The target is a dinitrogenase iron-molybdenum cofactor biosynthesis domain-containing protein from Nitrososphaerota.

Target sequence: MKDEILIDYVRIAVASDGKKGLEDVVSHVFGRAKTFTIIEIEDDHVKEVKVIENPGIKYRYGCGPIAVKTLVDLGVNVVIASEFGPSVSTILEQHGIKRHKSRSGLKIKDALKEFLTSSST

Starting nanobody, numbered sequentially along the chain: QVQLQESGGGLVQAGGSLRLSCTVSGRNISNRIFGWFRQAAGKGREFVAAMHWSSGRTYHTDSVKGRFTISKDSAKNTMYLQMNSLKPEDTAVYYCAHIILDPNDPDDVIALNWGQGTQVTVSS

Folding the sequences together gives this model.
């Protein structure tokens, strides 16, 4: 049972469709999200909020694995999305990246609160 | 989850002083940020001050800067808000909270858990 990734440091990617940072909303799915909003939290400080375009969106097929590779290379520890496909789920687990299912349209700030309070138990 | 209990509220005359206490408990509090918020009647909760537990680094909203001081007693797991030069507009319920803070936007914090609140009333 592993909740320790949030104790002192976490890098979280949220599947999003815009560039509004914490005021943006959770996208419908992981692999076809237009952007990922990357939040780095260290010692209860927001250290960085960065928005990247999802490189997988350029492909008709296989966008999920490409998106996962990008997030792995960025050092992401947690992914928040409304849904995860089976292949994406497998690859994320293989890299030790935690998945947090949230609701499409929820503000990213609120999705973070939900994740952080569920993990502090 | 961190647990929080406020105390020390009461009635005080304008120009006076009051010290609020927040006892914190839970796992791994050393790298956590705890803050004070206040809520006046008919208003939303507003950030007042915060402190990163282990480093002691503090953050204050502009309206209380110079008048309010946040501190801690690590042996008692207690955070304090020393409020000096109190004004009637400081009247509010004061809450402590476990928060995530963006230093570039300290008024836009994510509060993870709240205490029950303590009333401060400043009379003229």

None of these binders was made or assayed, so every structure and binding effect described is a prediction.

Q: What happens on mutating the binder's leucine 112 to threonine, in CDR3?

A: Predicted binding is greatly reduced. Leu112 rests against the target's helical Lys113, Leu116 and Thr117, whereas threonine only grazes the helix, and binder Ala111 loses its backbone hydrogen bond to Lys113. Threonine is probably too short and polar here. The starting design remains the running best.

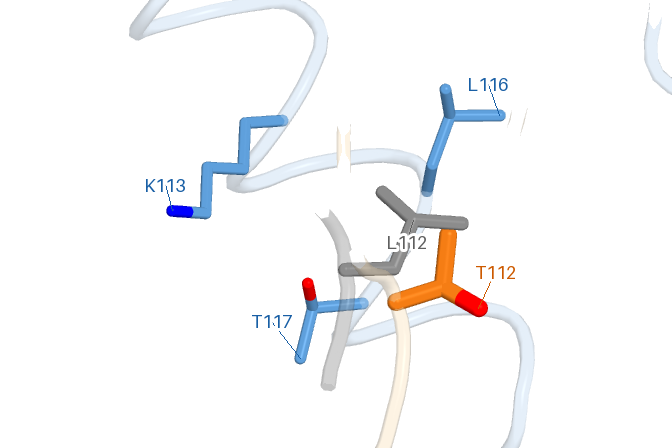
Leucine 112 to threonine, with the old side chain gray, the new one orange, and target Lys113, Leu116 and Thr117 blue. In every panel, a dashed line is a polar contact in that particular model; the text goes by what most predictions agree on, which may be fewer bonds.

Q: What about isoleucine 110 to valine together with leucine 112 to tyrosine, both in CDR3?

A: The pair is expected to reduce affinity sharply and is dropped. Both original side chains lie against the target helix around Lys113. The new design cannot be placed reliably on the target, so contacts cannot explain the loss, and neither mutation can be singled out.

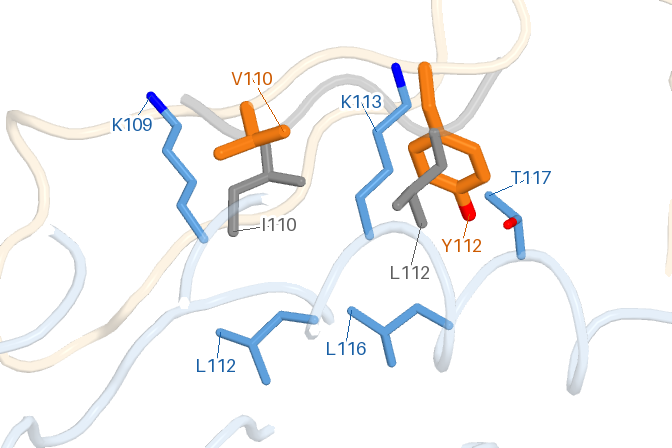
Isoleucine 110 to valine and leucine 112 to tyrosine, overlaid on the earlier pose beside target Lys109, Leu112, Lys113, Leu116 and Thr117.

Q: How does tyrosine 59 to histidine, in CDR2, fare?

A: Predicted binding is reduced, so tyrosine stays. Tyr59 hydrogen-bonds to target His45, while histidine finds no stable partner. Its smaller, more polar ring may fit less well, and some CDR1 and CDR3 contacts also disappear.

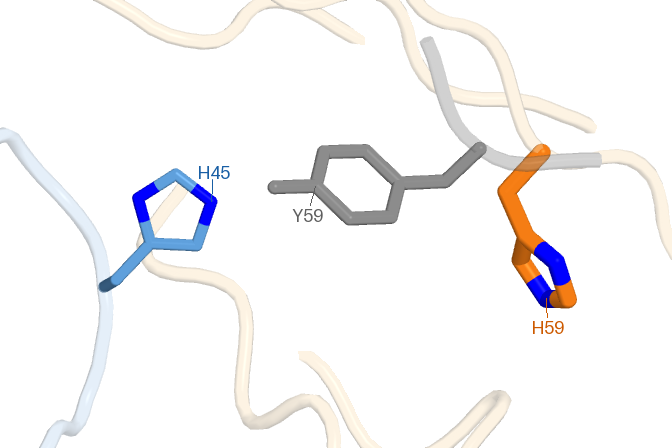
Tyrosine 59 to histidine beside target His45.

Q: What follows from arginine 32 to lysine in CDR1 plus isoleucine 110 to tryptophan in CDR3?

A: Together they are expected to reduce affinity, and neither is kept. Tryptophan reaches further than isoleucine, adding target Leu22, Val46, Leu112 and Leu116. Lysine, however, loses arginine's salt bridge to target Asp44 and its hydrogen bond to the backbone of target Ile7. Those losses may outweigh the added packing, but the effects cannot be separated.

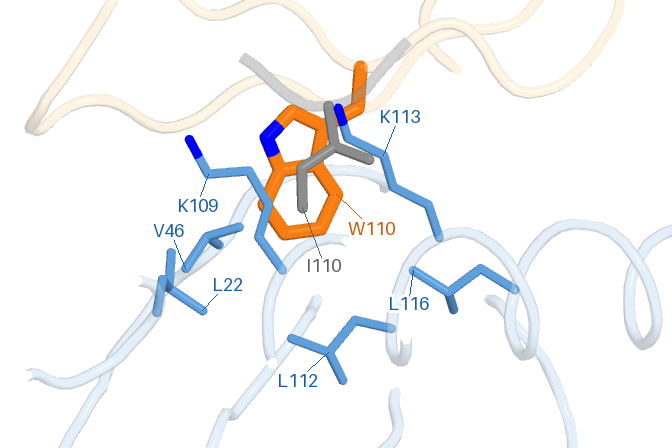
Isoleucine 110 to tryptophan among target Leu22, Val46, Lys109, Leu112, Lys113 and Leu116.

Q: What does aspartate 108 to phenylalanine do in CDR3?

A: Predicted binding is improved, and this design becomes the running best. Asp108 forms a salt bridge with target Lys109 but sits near the negative charge of target Glu23. Phenylalanine instead settles against target Leu22, Val46, Lys109 and Leu112. Covering this largely hydrophobic patch and removing the repulsion seem worth more than the salt bridge.

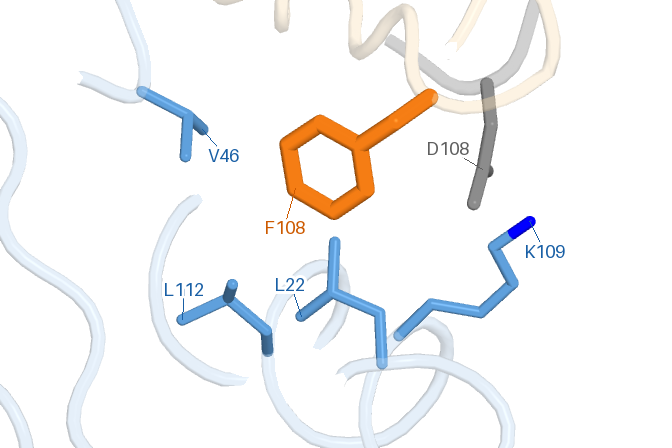
Aspartate 108 to phenylalanine, with the old binder overlaid on the new pose, near target Leu22, Val46, Lys109 and Leu112.

Q: What comes of combining asparagine 31 to arginine in CDR1 with aspartate 102 to tyrosine in CDR3?

A: The combination is expected to enhance affinity, and both mutations join the running best. Where Asn31 touches only target Asp43, arginine forms salt bridges with target Asp8 and Asp43. Tyr102 keeps aspartate's contact with target Val46 and adds Leu22 and Val49. Charge pairing and hydrophobic burial are both plausible contributors, though their shares are unknown.

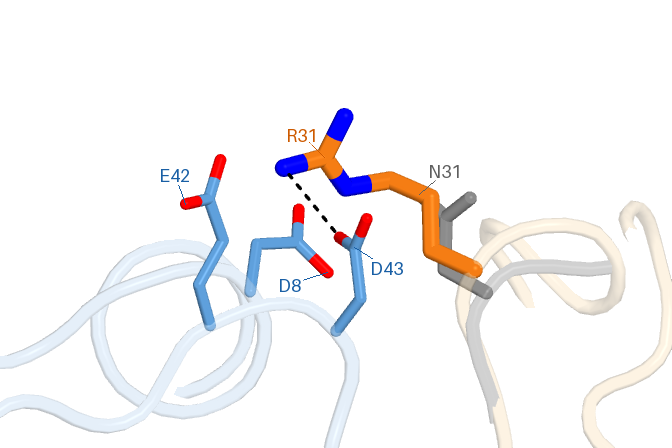
Asparagine 31 to arginine near target Asp8, Glu42 and Asp43.

Q: How does the binder respond to leucine 101 to valine, in CDR3?

A: Predicted binding is essentially unchanged, and leucine is retained. Either residue makes backbone-to-backbone hydrogen bonds with target Asp44 and Val46, which probably explains the tolerance. Valine adds contact with target His45, while binder Arg31 loses its salt bridge to target Asp8.

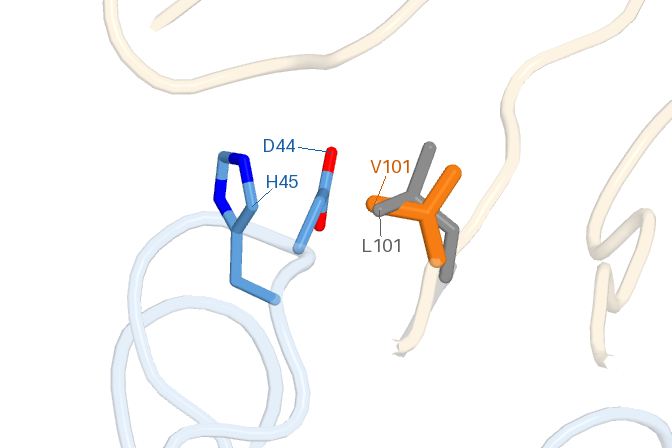
Leucine 101 to valine beside target Asp44 and His45.

Q: What is the effect of arginine 32 to aspartate, in CDR1?

A: Predicted binding is severely reduced, so arginine stays. In the running best, Arg32 lies against target Ile7 and pairs with target Asp8. Aspartate gives up both contacts and brings a negative charge close to target Asp44, so this acidic surface likely repels it.

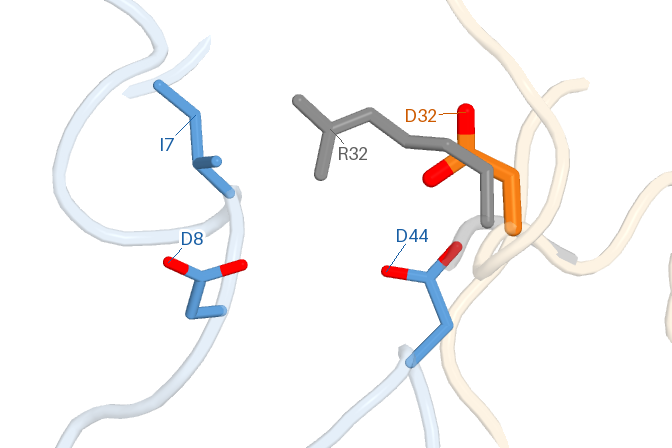
Arginine 32 to aspartate near target Ile7, Asp8 and Asp44.

Q: What about phenylalanine 108 to leucine, in CDR3?

A: This mutation is expected to reduce affinity and is set aside. Phe108 presses against target Val46, Lys109, Leu112 and Lys113, while leucine only skims the patch. Hydrophobicity alone appears insufficient without the ring's reach and broad face.

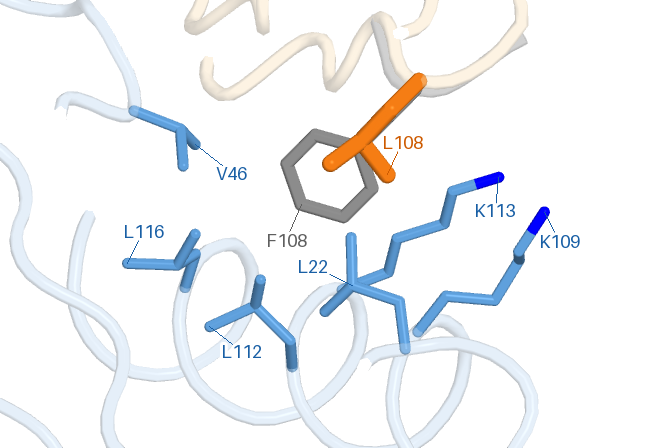
Phenylalanine 108 to leucine among target Leu22, Val46, Lys109, Leu112, Lys113 and Leu116.

Q: How does isoleucine 100 to tyrosine, in CDR3, turn out?

A: Predicted binding is greatly reduced, and the running best stands. Ile100 sits against target Asp44 and Leu116. With tyrosine, no dependable binding arrangement emerges, so its contacts are unknown. The larger ring may crowd the space between the target's loop and helix.

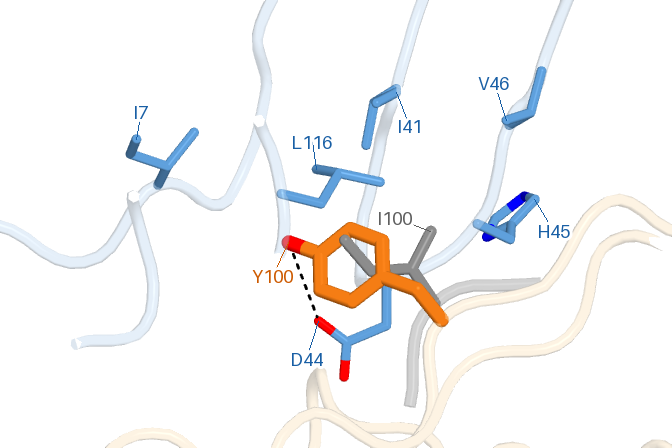
Isoleucine 100 to tyrosine with target Ile7, Ile41, Asp44, His45, Val46 and Leu116.

Q: What does tyrosine 59 to phenylalanine do in CDR2?

A: It leaves predicted binding about the same and is not adopted. Without the hydroxyl, the hydrogen bond to target His45 gives way to a faint contact. That bond therefore seems to contribute little, and its loss alone probably does not explain the earlier histidine result.

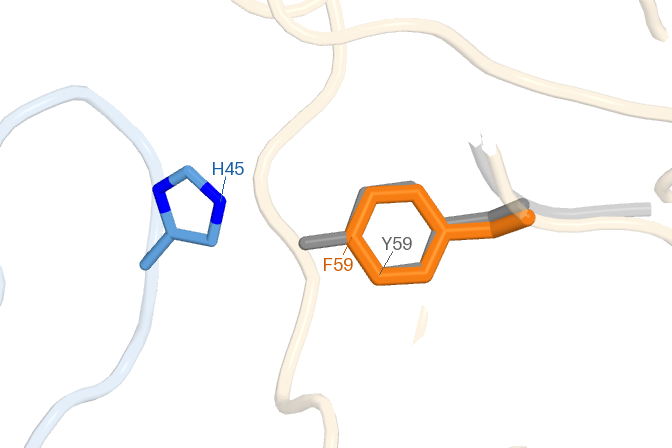
Tyrosine 59 to phenylalanine beside target His45.

Q: And asparagine 28 to serine, in CDR1?

A: Little change in affinity is expected, so asparagine remains. Asn28 hydrogen-bonds to target Asp8, and serine to target Glu4 instead. Trading one acidic partner for another appears to be an even exchange.

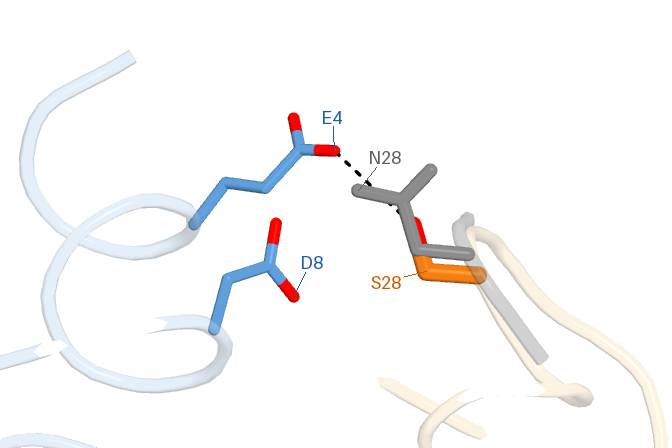
Asparagine 28 to serine near target Glu4 and Asp8.

Q: What happens with alanine 111 to glycine, in CDR3?

A: Predicted binding is effectively unchanged, and alanine is kept. Both residues merely brush target Thr117, suggesting that the methyl group does little at the interface.

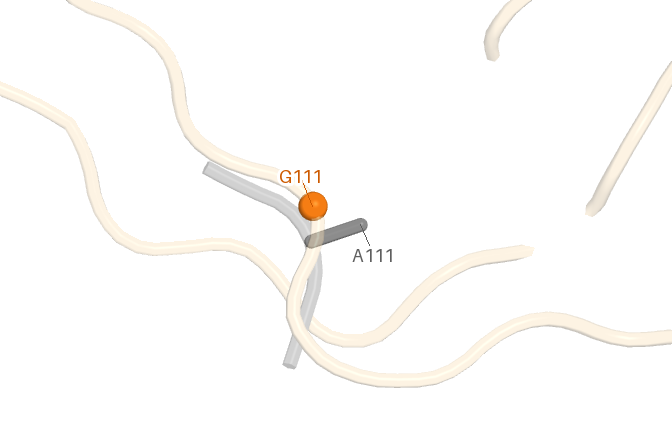
Alanine 111 to glycine, with no target residue close enough to draw.

Q: How does isoleucine 110 to valine, in CDR3, fare by itself?

A: It is expected to enhance affinity and enters the running best. Both side chains lean on target Lys113, and binder Arg27 loses a salt bridge to target Glu4, so the contacts do not explain the gain. The result points to binder Tyr112 as the likelier problem in the earlier pairing, although the surrounding sequence now differs.

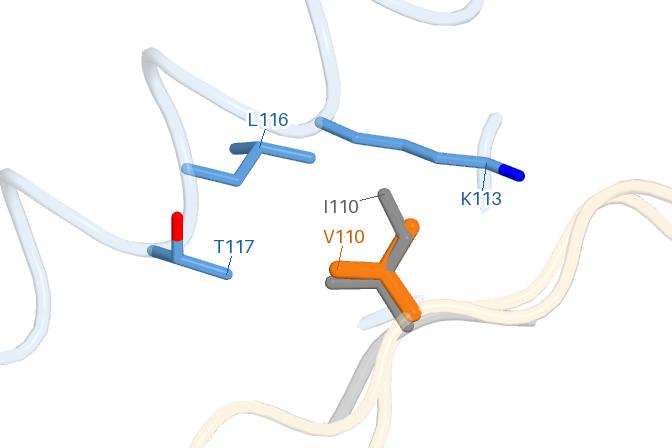
Isoleucine 110 to valine beside target Lys113, Leu116 and Thr117.

Q: What results from isoleucine 33 to valine in CDR1 with leucine 101 to isoleucine in CDR3?

A: Predicted binding holds roughly steady, and neither mutation is carried forward. Both positions keep their backbone hydrogen bonds, 33 to target Asp44 and 101 to target Asp44 and Val46. Position 33 loses contact with target His45 as position 101 gains it, possibly balancing out.

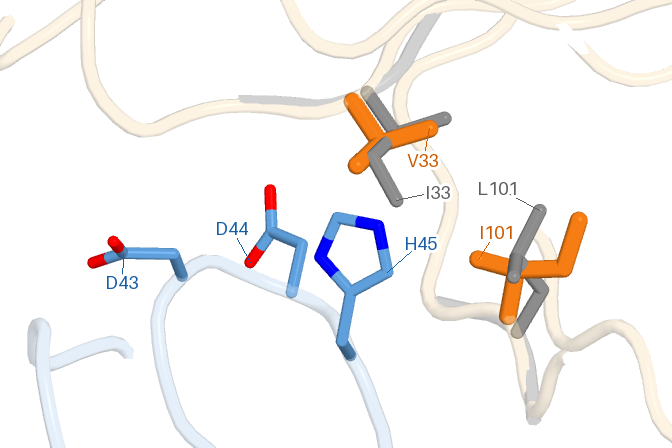
Isoleucine 33 to valine and leucine 101 to isoleucine near target Asp43, Asp44 and His45.

Q: What is the effect of phenylalanine 108 to tyrosine, in CDR3?

A: Predicted binding is reduced, so phenylalanine stays. Tyrosine gains a hydrogen bond to the backbone of target Lys109 but loses packing against target Leu22, Val46 and Lys113. Binder Asp105 also loses its salt bridge to Lys109. Satisfying the hydroxyl may draw the ring off the hydrophobic patch.

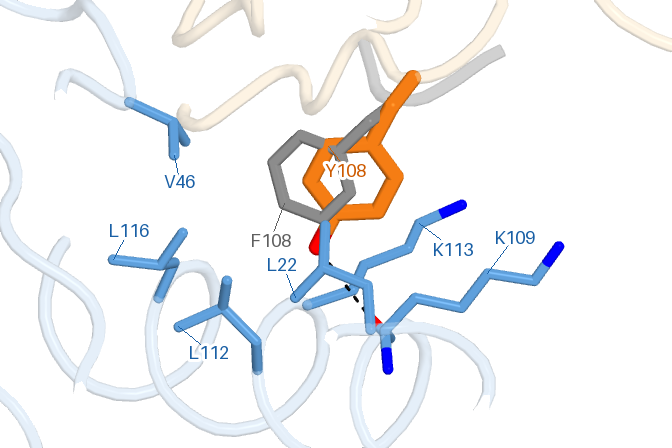
Phenylalanine 108 to tyrosine among target Leu22, Val46, Lys109, Leu112, Lys113 and Leu116.

The best design overall carries asparagine 31 to arginine, aspartate 102 to tyrosine, aspartate 108 to phenylalanine and isoleucine 110 to valine. Its predicted binding is greatly improved over the start, and its interface is modelled with confidence.

Final sequence: QVQLQESGGGLVQAGGSLRLSCTVSGRNISRRIFGWFRQAAGKGREFVAAMHWSSGRTYHTDSVKGRFTISKDSAKNTMYLQMNSLKPEDTAVYYCAHIILYPNDPDFVVALNWGQGTQVTVSS

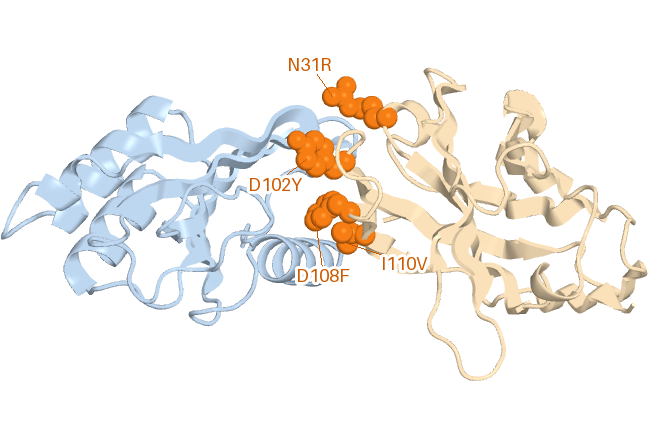
The whole final complex, with the target pale blue, the binder pale orange, and side chains that differ from the start as orange spheres.

Against this target, the predictions favor a CDR3 with well-fitted hydrophobic side chains. Binder position 108 prefers phenylalanine to aspartate, leucine or tyrosine for covering target Leu22, Val46 and Leu112. Along the target helix, binder Ile100 and Leu112 meet Leu116, and binder Val110 meets Lys113. Binder Arg31, facing target Asp8 and Asp43, and binder Tyr102, covering target Leu22, Val46 and Val49, are favored as a pair.

The target's Asp44 to Val46 stretch is held by hydrogen bonds from binder His98 and the backbones of binder positions 33 and 101, where similar aliphatic side chains are tolerated. Beside target His45, binder position 59 accepts tyrosine or phenylalanine better than histidine. The predictions weigh most heavily against a negative charge at binder position 32, a bulky tyrosine at 100, and a short polar threonine, or probably a tyrosine, at 112.